A lysine on a strand of the target stood out from an otherwise largely aliphatic site, formed by two helical stretches and edged on one side by an arginine. The target was an SCP2 domain-containing protein from Patulibacter, possibly a single domain of it, and the binder was a 113-residue nanobody (VHH). All structures and changes in binding reported here were predicted computationally, and none was observed in an experiment.

Target sequence: MLFTTADDVHESLGRLLQELAVDPDLGARLTHLDTVVQLKCRHPDATVTLVARSAEPARVALGEPGEDVPEPDVVLTMDADVAHHLWLGHQNVAIGVARGFIQAKGDSRKVLDLLGLTGEIVPRYEQLLRAAGREDLLATVAS

Starting nanobody sequence: QVQLVESGGGLVQPGRSLRLSCAASGYDGDFIVMAWYRQAPGKQRELVASILIDGTTVYADSVKGRFTISRDNGKNTVYLQMNSLKPEDTAVYYCNVDNEEYWGQGTQVTVSS

The two are predicted to dock like this:
């Protein structure tokens, strides 16, 4: 198990989403989608919600959503280890959904649009882990 | 309420072909994933093939090159073209949508001399 607490997930996968939200290119593309995406991890349980409504800057809510977090258009449910390997490019998202490792619910057109962005995230996650001194997570067995 | 109706099964000789269909109704959008599973007597249900809304496909190793999954999003229908059938393909075939835990009655495929 690569993560033990919800804070571990928030400091890795959650921080990645926060960096994407403020990126001049990807952040704008995310807000163009007008999408609220919720990532629900298991083992450990952790929730991260990307709020990317049009006409507003994208933002990320960590943990159980409060009243200020809109209902998600897309919910992705997976083990935290699966999410880690996905963002490292070791797990193809479409294959993960097809095999049931990733459960996707919600607006199918928005899911399709999000699939189109996944390939641009891989180098960002690796850079984030290196900057945080977590190169230990790059040496996982799933590659 | 989503309803799944599988059809196209039958008894065929080894080396022959069958085409399965599954119509899904009771949903006003496109499914993210549509799939075929099969269950032989005394075995667990196993994934045969899946197809995502973007056209991505996954096949079990035992059927690669022989089976082809396809979908018609306008009809919420998924197909399985099964060529070069073998006795080990004998099973009840079930379709599934969006990895939900509900199943229809399935369609029987029997491959026997």

Residues were numbered sequentially along each chain, without an antibody numbering scheme. In the starting model, I32 in the nanobody's CDR1 packed against target A104, K105, S108 and V111, and its neighbor V33 met target V97. In CDR2, L52 covered target A94, V97 and A98, while S50 lay against A98 and hydrogen-bonded to its backbone. From the same loop, I53 rested on target S108 and L112, T56 on A94, and V58 on I95, A98 and R99. Framework L47 also touched target R99. In CDR3, N99 hydrogen-bonded to the backbone of target V97, and E100 formed a salt bridge with the lysine, target K105.

Each mutant was built on, and compared with, the best design so far, termed the template. All swaps were made in the nanobody.

S50W and N99Y were introduced together, and predicted affinity for the target worsened sharply. No reliable bound arrangement was found for this mutant. In the template, these CDR2 and CDR3 positions held small polar side chains, hydrogen-bonded to the backbone of target A98 and V97, respectively. A side chain that reaches the partner's backbone usually has little room around it, so the aromatic rings may have crowded the interface. The effects of the two swaps could not be separated.

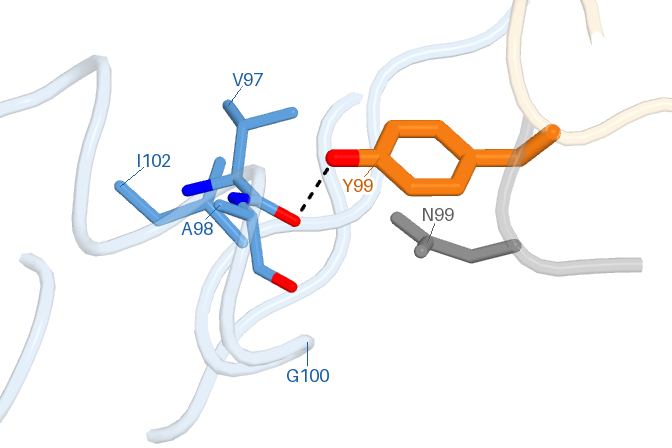
The N99Y swap beside target V97, A98, G100 and I102, with the old side chain in gray, the new one in orange and target residues in blue. Only one of the repeated predictions is pictured each time, with dashes for its possible hydrogen bonds; the text follows the consensus of the predictions, so the two can differ.

With I32R and N99R, the modeled interaction was severely undermined. The complex again could not be placed with confidence. I32 had supplied CDR1 packing against target A104, K105, S108 and V111, and N99 had bonded to the target backbone. Arginine is long and costly to bury, and added positive charge near target K105 would probably be unfavorable, although either swap could have caused the loss.

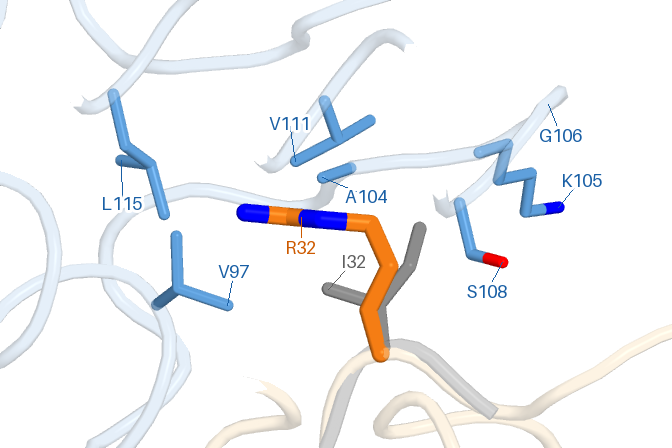
The I32R swap, overlaid on the template's pose, among target V97, A104, K105, S108 and V111.

The prediction for L52R with T56A, both in CDR2, was a large loss of binding. Without a dependable model of the complex, only the former contacts offered guidance. L52 had lain on target A94, V97 and A98, whose side chains offer nothing to pair with a charge, and T56 had helped cover A94. Placing arginine on this nonpolar patch was a plausible cause, but the smaller alanine may also have given up useful packing.

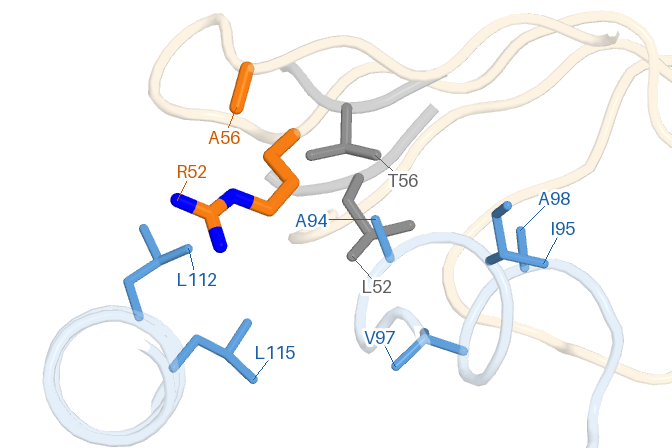
The L52R and T56A swaps near target A94, I95, V97 and A98.

For predicted binding to the target, G29Y was neutral. The CDR1 glycine had made no consistent contact, whereas the tyrosine reached target D107 at the edge of the site. Elsewhere, nanobody L47 left target R99, and nanobody N99 lost its hydrogen bond to target V97. The new contact either offset those losses or, like them, counted for little. The template was retained.

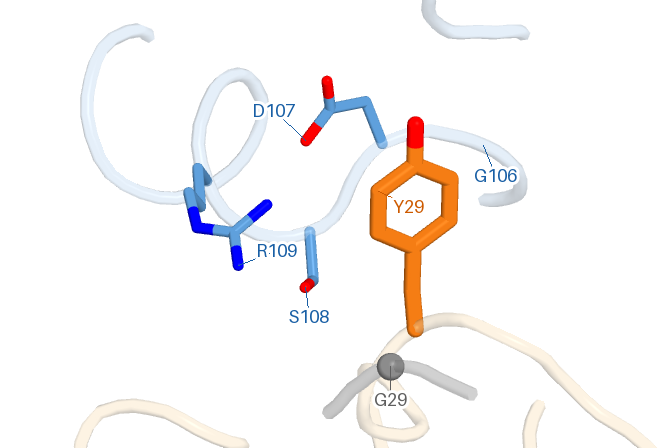
The G29Y swap next to target G106, D107, S108 and R109.

Modeling suggested that, with I53L and E100K, the nanobody lost affinity for the target. In CDR2, leucine kept the contact with target L112 but not that with S108. In CDR3, the charge reversal removed the salt bridge to target K105, and the new lysine found no stable partner. Nanobody I32 also lost its packing on K105. Replacing an attractive charge pair with like charges seemed the likelier cause, though this mutant alone could not establish it.

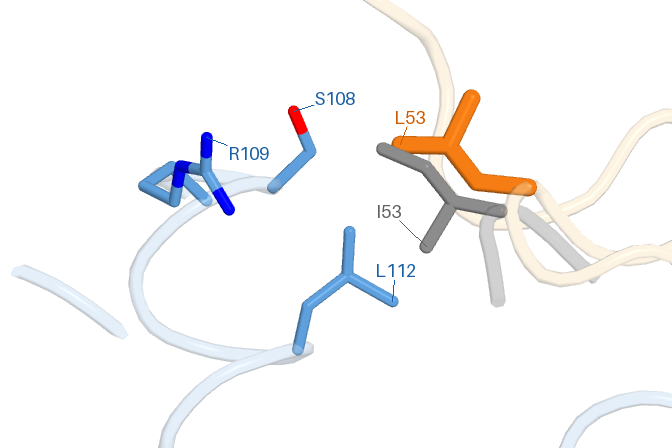
The I53L swap facing target S108, R109 and L112.

L52F and Y59V were tested next, and computed affinity was essentially maintained. Phenylalanine stayed on target A94 and V97, left A98, and extended to V111 and L115. Nanobody D54 also came against target L115. However, nanobody S50 lost its hydrogen bond to target A98, and L47 no longer packed on target R99. Y59, in CDR2, had only grazed R99, and valine made no lasting contact there. The ring at position 52 thus appeared to be accommodated by exchanging some contacts for others, and neither swap was kept.

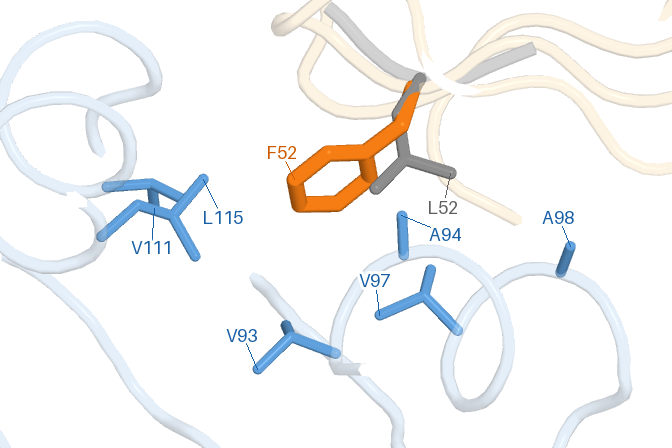
The L52F swap among target A94, V97, A98, V111 and L115.

As a result of L52W, the predicted interaction was greatly weakened. The mutant yielded no credible binding geometry, and this time a single swap was responsible. Tryptophan, like the leucine and phenylalanine examined at this position, is hydrophobic, so size and shape were the probable difficulty. The space over target A94, V97 and A98 apparently admitted a single ring but not a fused pair.

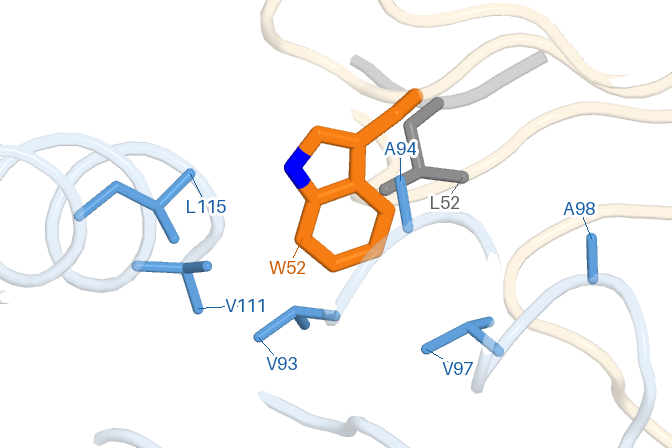
The L52W swap near target A94, V97, A98, V111 and L115.

The computed outcome for V58E was a loss of binding. Valine at this CDR2 position had packed against target I95, A98 and R99. Glutamate stayed against R99 and formed a salt bridge with it, but gave up I95 and A98. Water competes strongly for charges at a protein surface, and the new ion pair was probably worth less than the nonpolar packing it replaced.

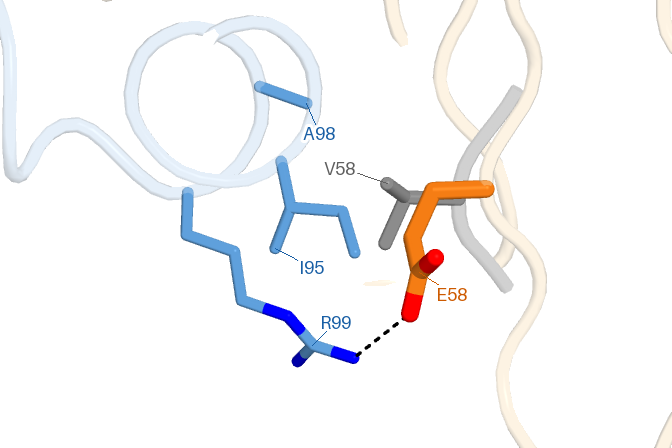
The V58E swap beside target I95, A98 and R99.

I32Y was predicted to be detrimental to binding. The tyrosine kept the contact with target V111 and reached V97 and L112, but no longer lay against A104, K105 or S108. Nanobody T56 also came away from target A94. The larger CDR1 side chain seemed to have turned from the target strand toward the helices, where its new hydrophobic contacts did not compensate for the original fit.

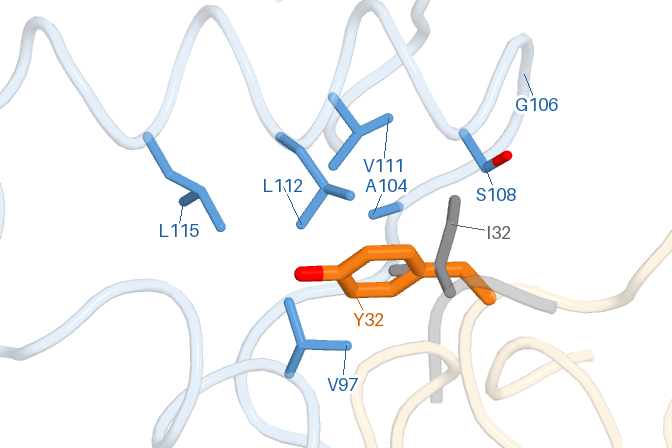
The I32Y swap among target V97, A104, S108, V111 and L112.

Modeling indicated that, with N99F and E100T, the nanobody lost much of its affinity. How this CDR3 mutant would sit on the target remained unresolved. Phenylalanine could not reproduce the side-chain hydrogen bond from asparagine to the backbone of target V97, and threonine could not form a salt bridge with target K105. Because the G29Y mutant had lost that hydrogen bond without a predicted penalty, added bulk or the missing charge offered a better explanation.

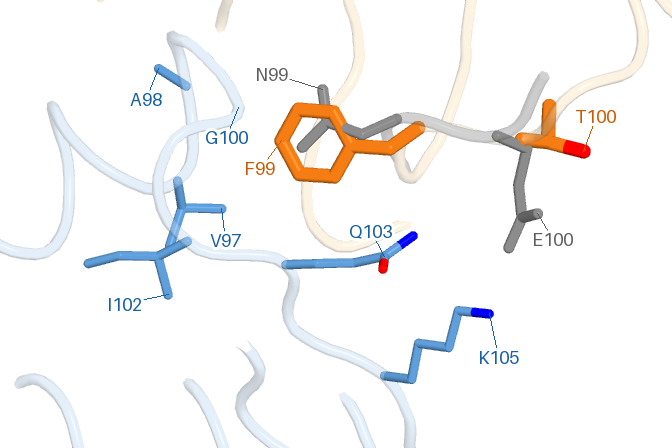
The N99F and E100T swaps, overlaid on the template's pose, near target V97, A98, Q103 and K105.

N99I and E100W were then combined, and expected affinity worsened markedly. No trustworthy complex emerged. The polar pair that had engaged target V97 and K105 was here replaced by a branched aliphatic side chain and a large aromatic one. Together with the preceding mutant, this suggested that hydrophobic surface was a poor substitute for the polar residues of CDR3, without showing which position mattered more.

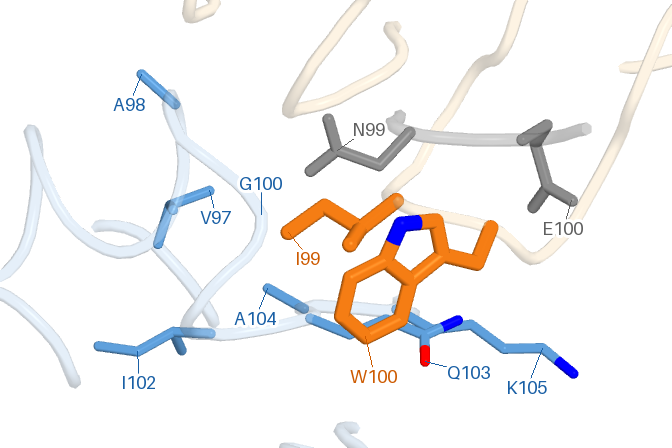
The N99I and E100W swaps near target V97, A98, Q103, A104 and K105.

With D30T and I53L, the modeled interaction was largely undisturbed. Position 30, in CDR1, only brushed target S108 as either aspartate or threonine. L53 again retained target L112 and released S108, and nanobody L47 lost its contact with target R99. Unless D30T concealed a cost, leucine was acceptable at position 53, which pointed to E100K as the main liability in the earlier I53L mutant. The template stayed as it was.

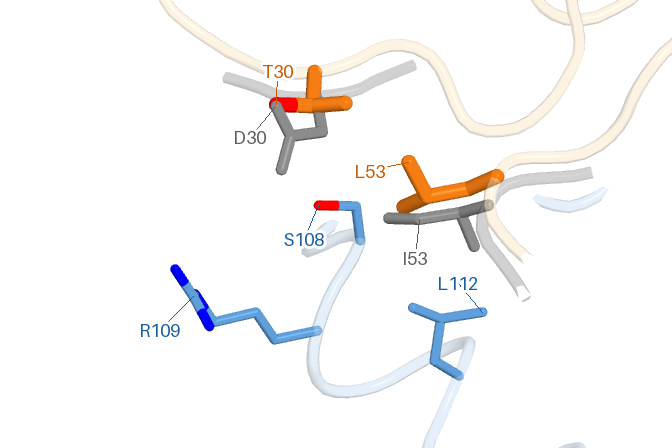
The I53L swap, made together with D30T, beside target S108, R109 and L112.

The prediction for I32L was a loss of affinity. Leucine packed on target L112 instead of A104, K105, S108 and V111. Nanobody V33 and D54 picked up target A98 and L112, respectively, but L52 lost target V97, and the salt bridge from E100 to target K105 disappeared. Since leucine and isoleucine are isomers, the result implicated shape. Branching close to the backbone may have seated isoleucine against the target strand and helped keep the neighboring contacts aligned.

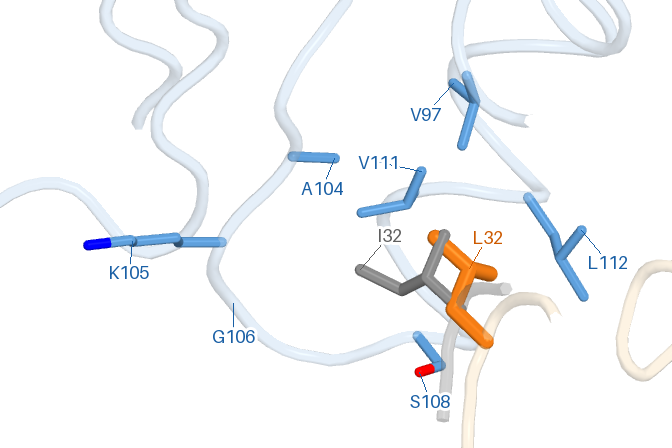
The I32L swap among target A104, K105, S108, V111 and L112.

For predicted binding, L52I was beneficial. Isoleucine covered the same target residues as leucine, namely A94, V97 and A98. Nearby, nanobody D54 gained packing on target L115, while nanobody N99 lost its hydrogen bond to target V97. These changes did not clearly explain the gain, although the different branching may have let CDR2 settle more closely against the helices. L52I was carried forward, and this mutant became the template.

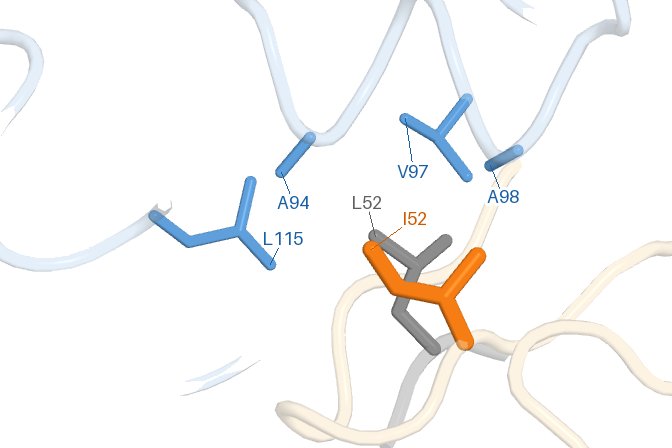
The L52I swap beside target A94, V97, A98 and L115.

Modeling suggested that, with V33Y and E101D, the nanobody gained further affinity. In the new template, V33 of CDR1 had made only marginal contact with target V97, whereas tyrosine packed on target A98, which nanobody S50 ceased to pack against. Position 101, in CDR3, had no persistent target contact before or after the swap. Elsewhere, nanobody D98 gained a backbone hydrogen bond to target Q103, E100 added packing on target K105, and I53 regained target S108. The tyrosine was the more direct candidate for the improvement, but an effect of D101 on the conformation of CDR3 could not be excluded. Both swaps were incorporated into the template.

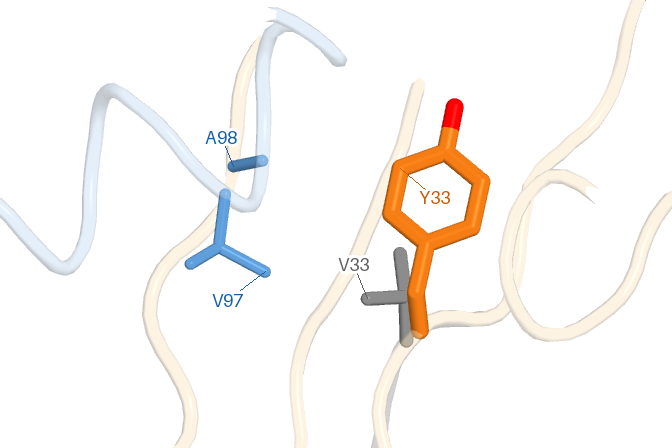
The V33Y swap next to target V97 and A98.

G29Y was revisited on this template alongside E100D, and computed affinity was maintained. The tyrosine again lay against target D107. Aspartate at position 100 preserved the salt bridge to target K105, and exchanged the packing on that lysine for a hydrogen bond to target Q103. This was consistent with the negative charge mattering more than side-chain length. Neither swap was adopted.

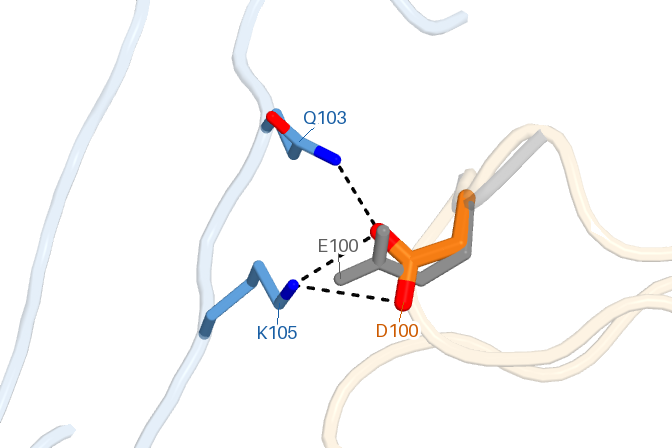
The E100D swap beside target Q103 and K105.

With G29Y and F31P, both in CDR1, the predicted interaction was about as strong as before. The tyrosine touched target G106 and D107, while neither phenylalanine nor proline at position 31 engaged the target consistently. Extra contact at this edge of the site once more brought no evident benefit, and the template was left unchanged.

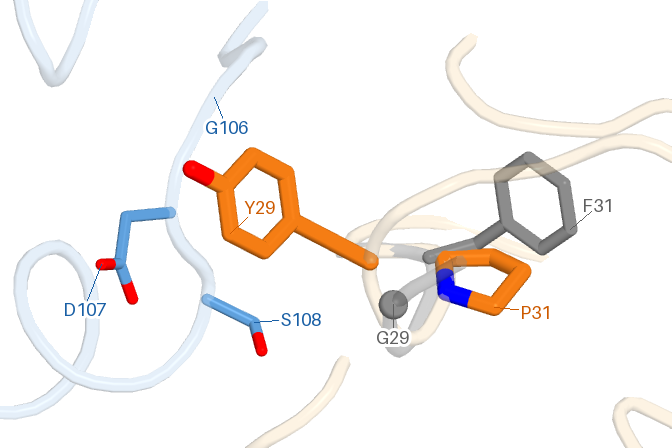
The G29Y and F31P swaps near target G106, D107 and S108.

The best design overall carried V33Y, L52I and E101D. It was predicted to bind much better than the starting nanobody, although confidence in its modeled interface was only moderate.

Final nanobody sequence: QVQLVESGGGLVQPGRSLRLSCAASGYDGDFIYMAWYRQAPGKQRELVASIIIDGTTVYADSVKGRFTISRDNGKNTVYLQMNSLKPEDTAVYYCNVDNEDYWGQGTQVTVSS

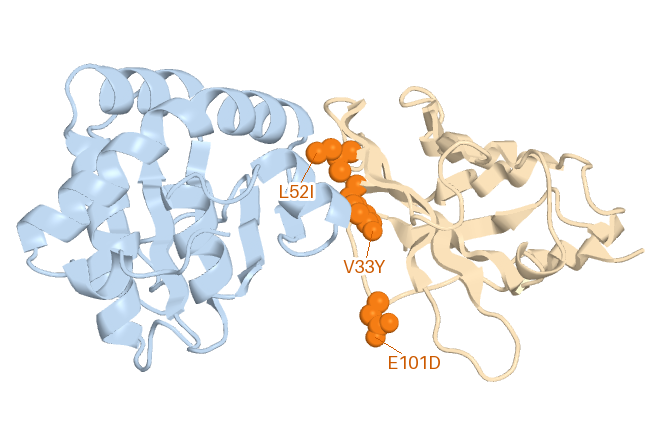
The whole final complex, with the target in pale blue, the nanobody in pale orange and the side chains that differed from the start as orange spheres.

Taken together, the predictions favored compact, branched nonpolar side chains at the center of the interface. Isoleucine was preferred at nanobody position 32, against target A104, K105, S108 and V111, and at position 52, over target A94, V97 and A98. Valine outperformed glutamate at position 58, beside target A98 and R99, while either isoleucine or leucine appeared to serve at position 53, on target L112. Tyrosine at position 33 fitted against target A98, though it was tested only together with E101D.

Around this core, the models favored an acidic residue at nanobody position 100 to pair with target K105. They also supported keeping the small polar S50 and N99, which in the final model formed backbone hydrogen bonds with target A98 and Q103, respectively, although neither was swapped alone. The swaps to avoid were tryptophan at position 52, leucine or tyrosine at 32, and glutamate at 58. On the weaker evidence of paired swaps, the predictions also disfavored positive charge at 32, 52, 99 or 100, and bulky or hydrophobic replacements at 50, 99 or 100. Swaps at the peripheral positions 29 to 31 offered little predicted return.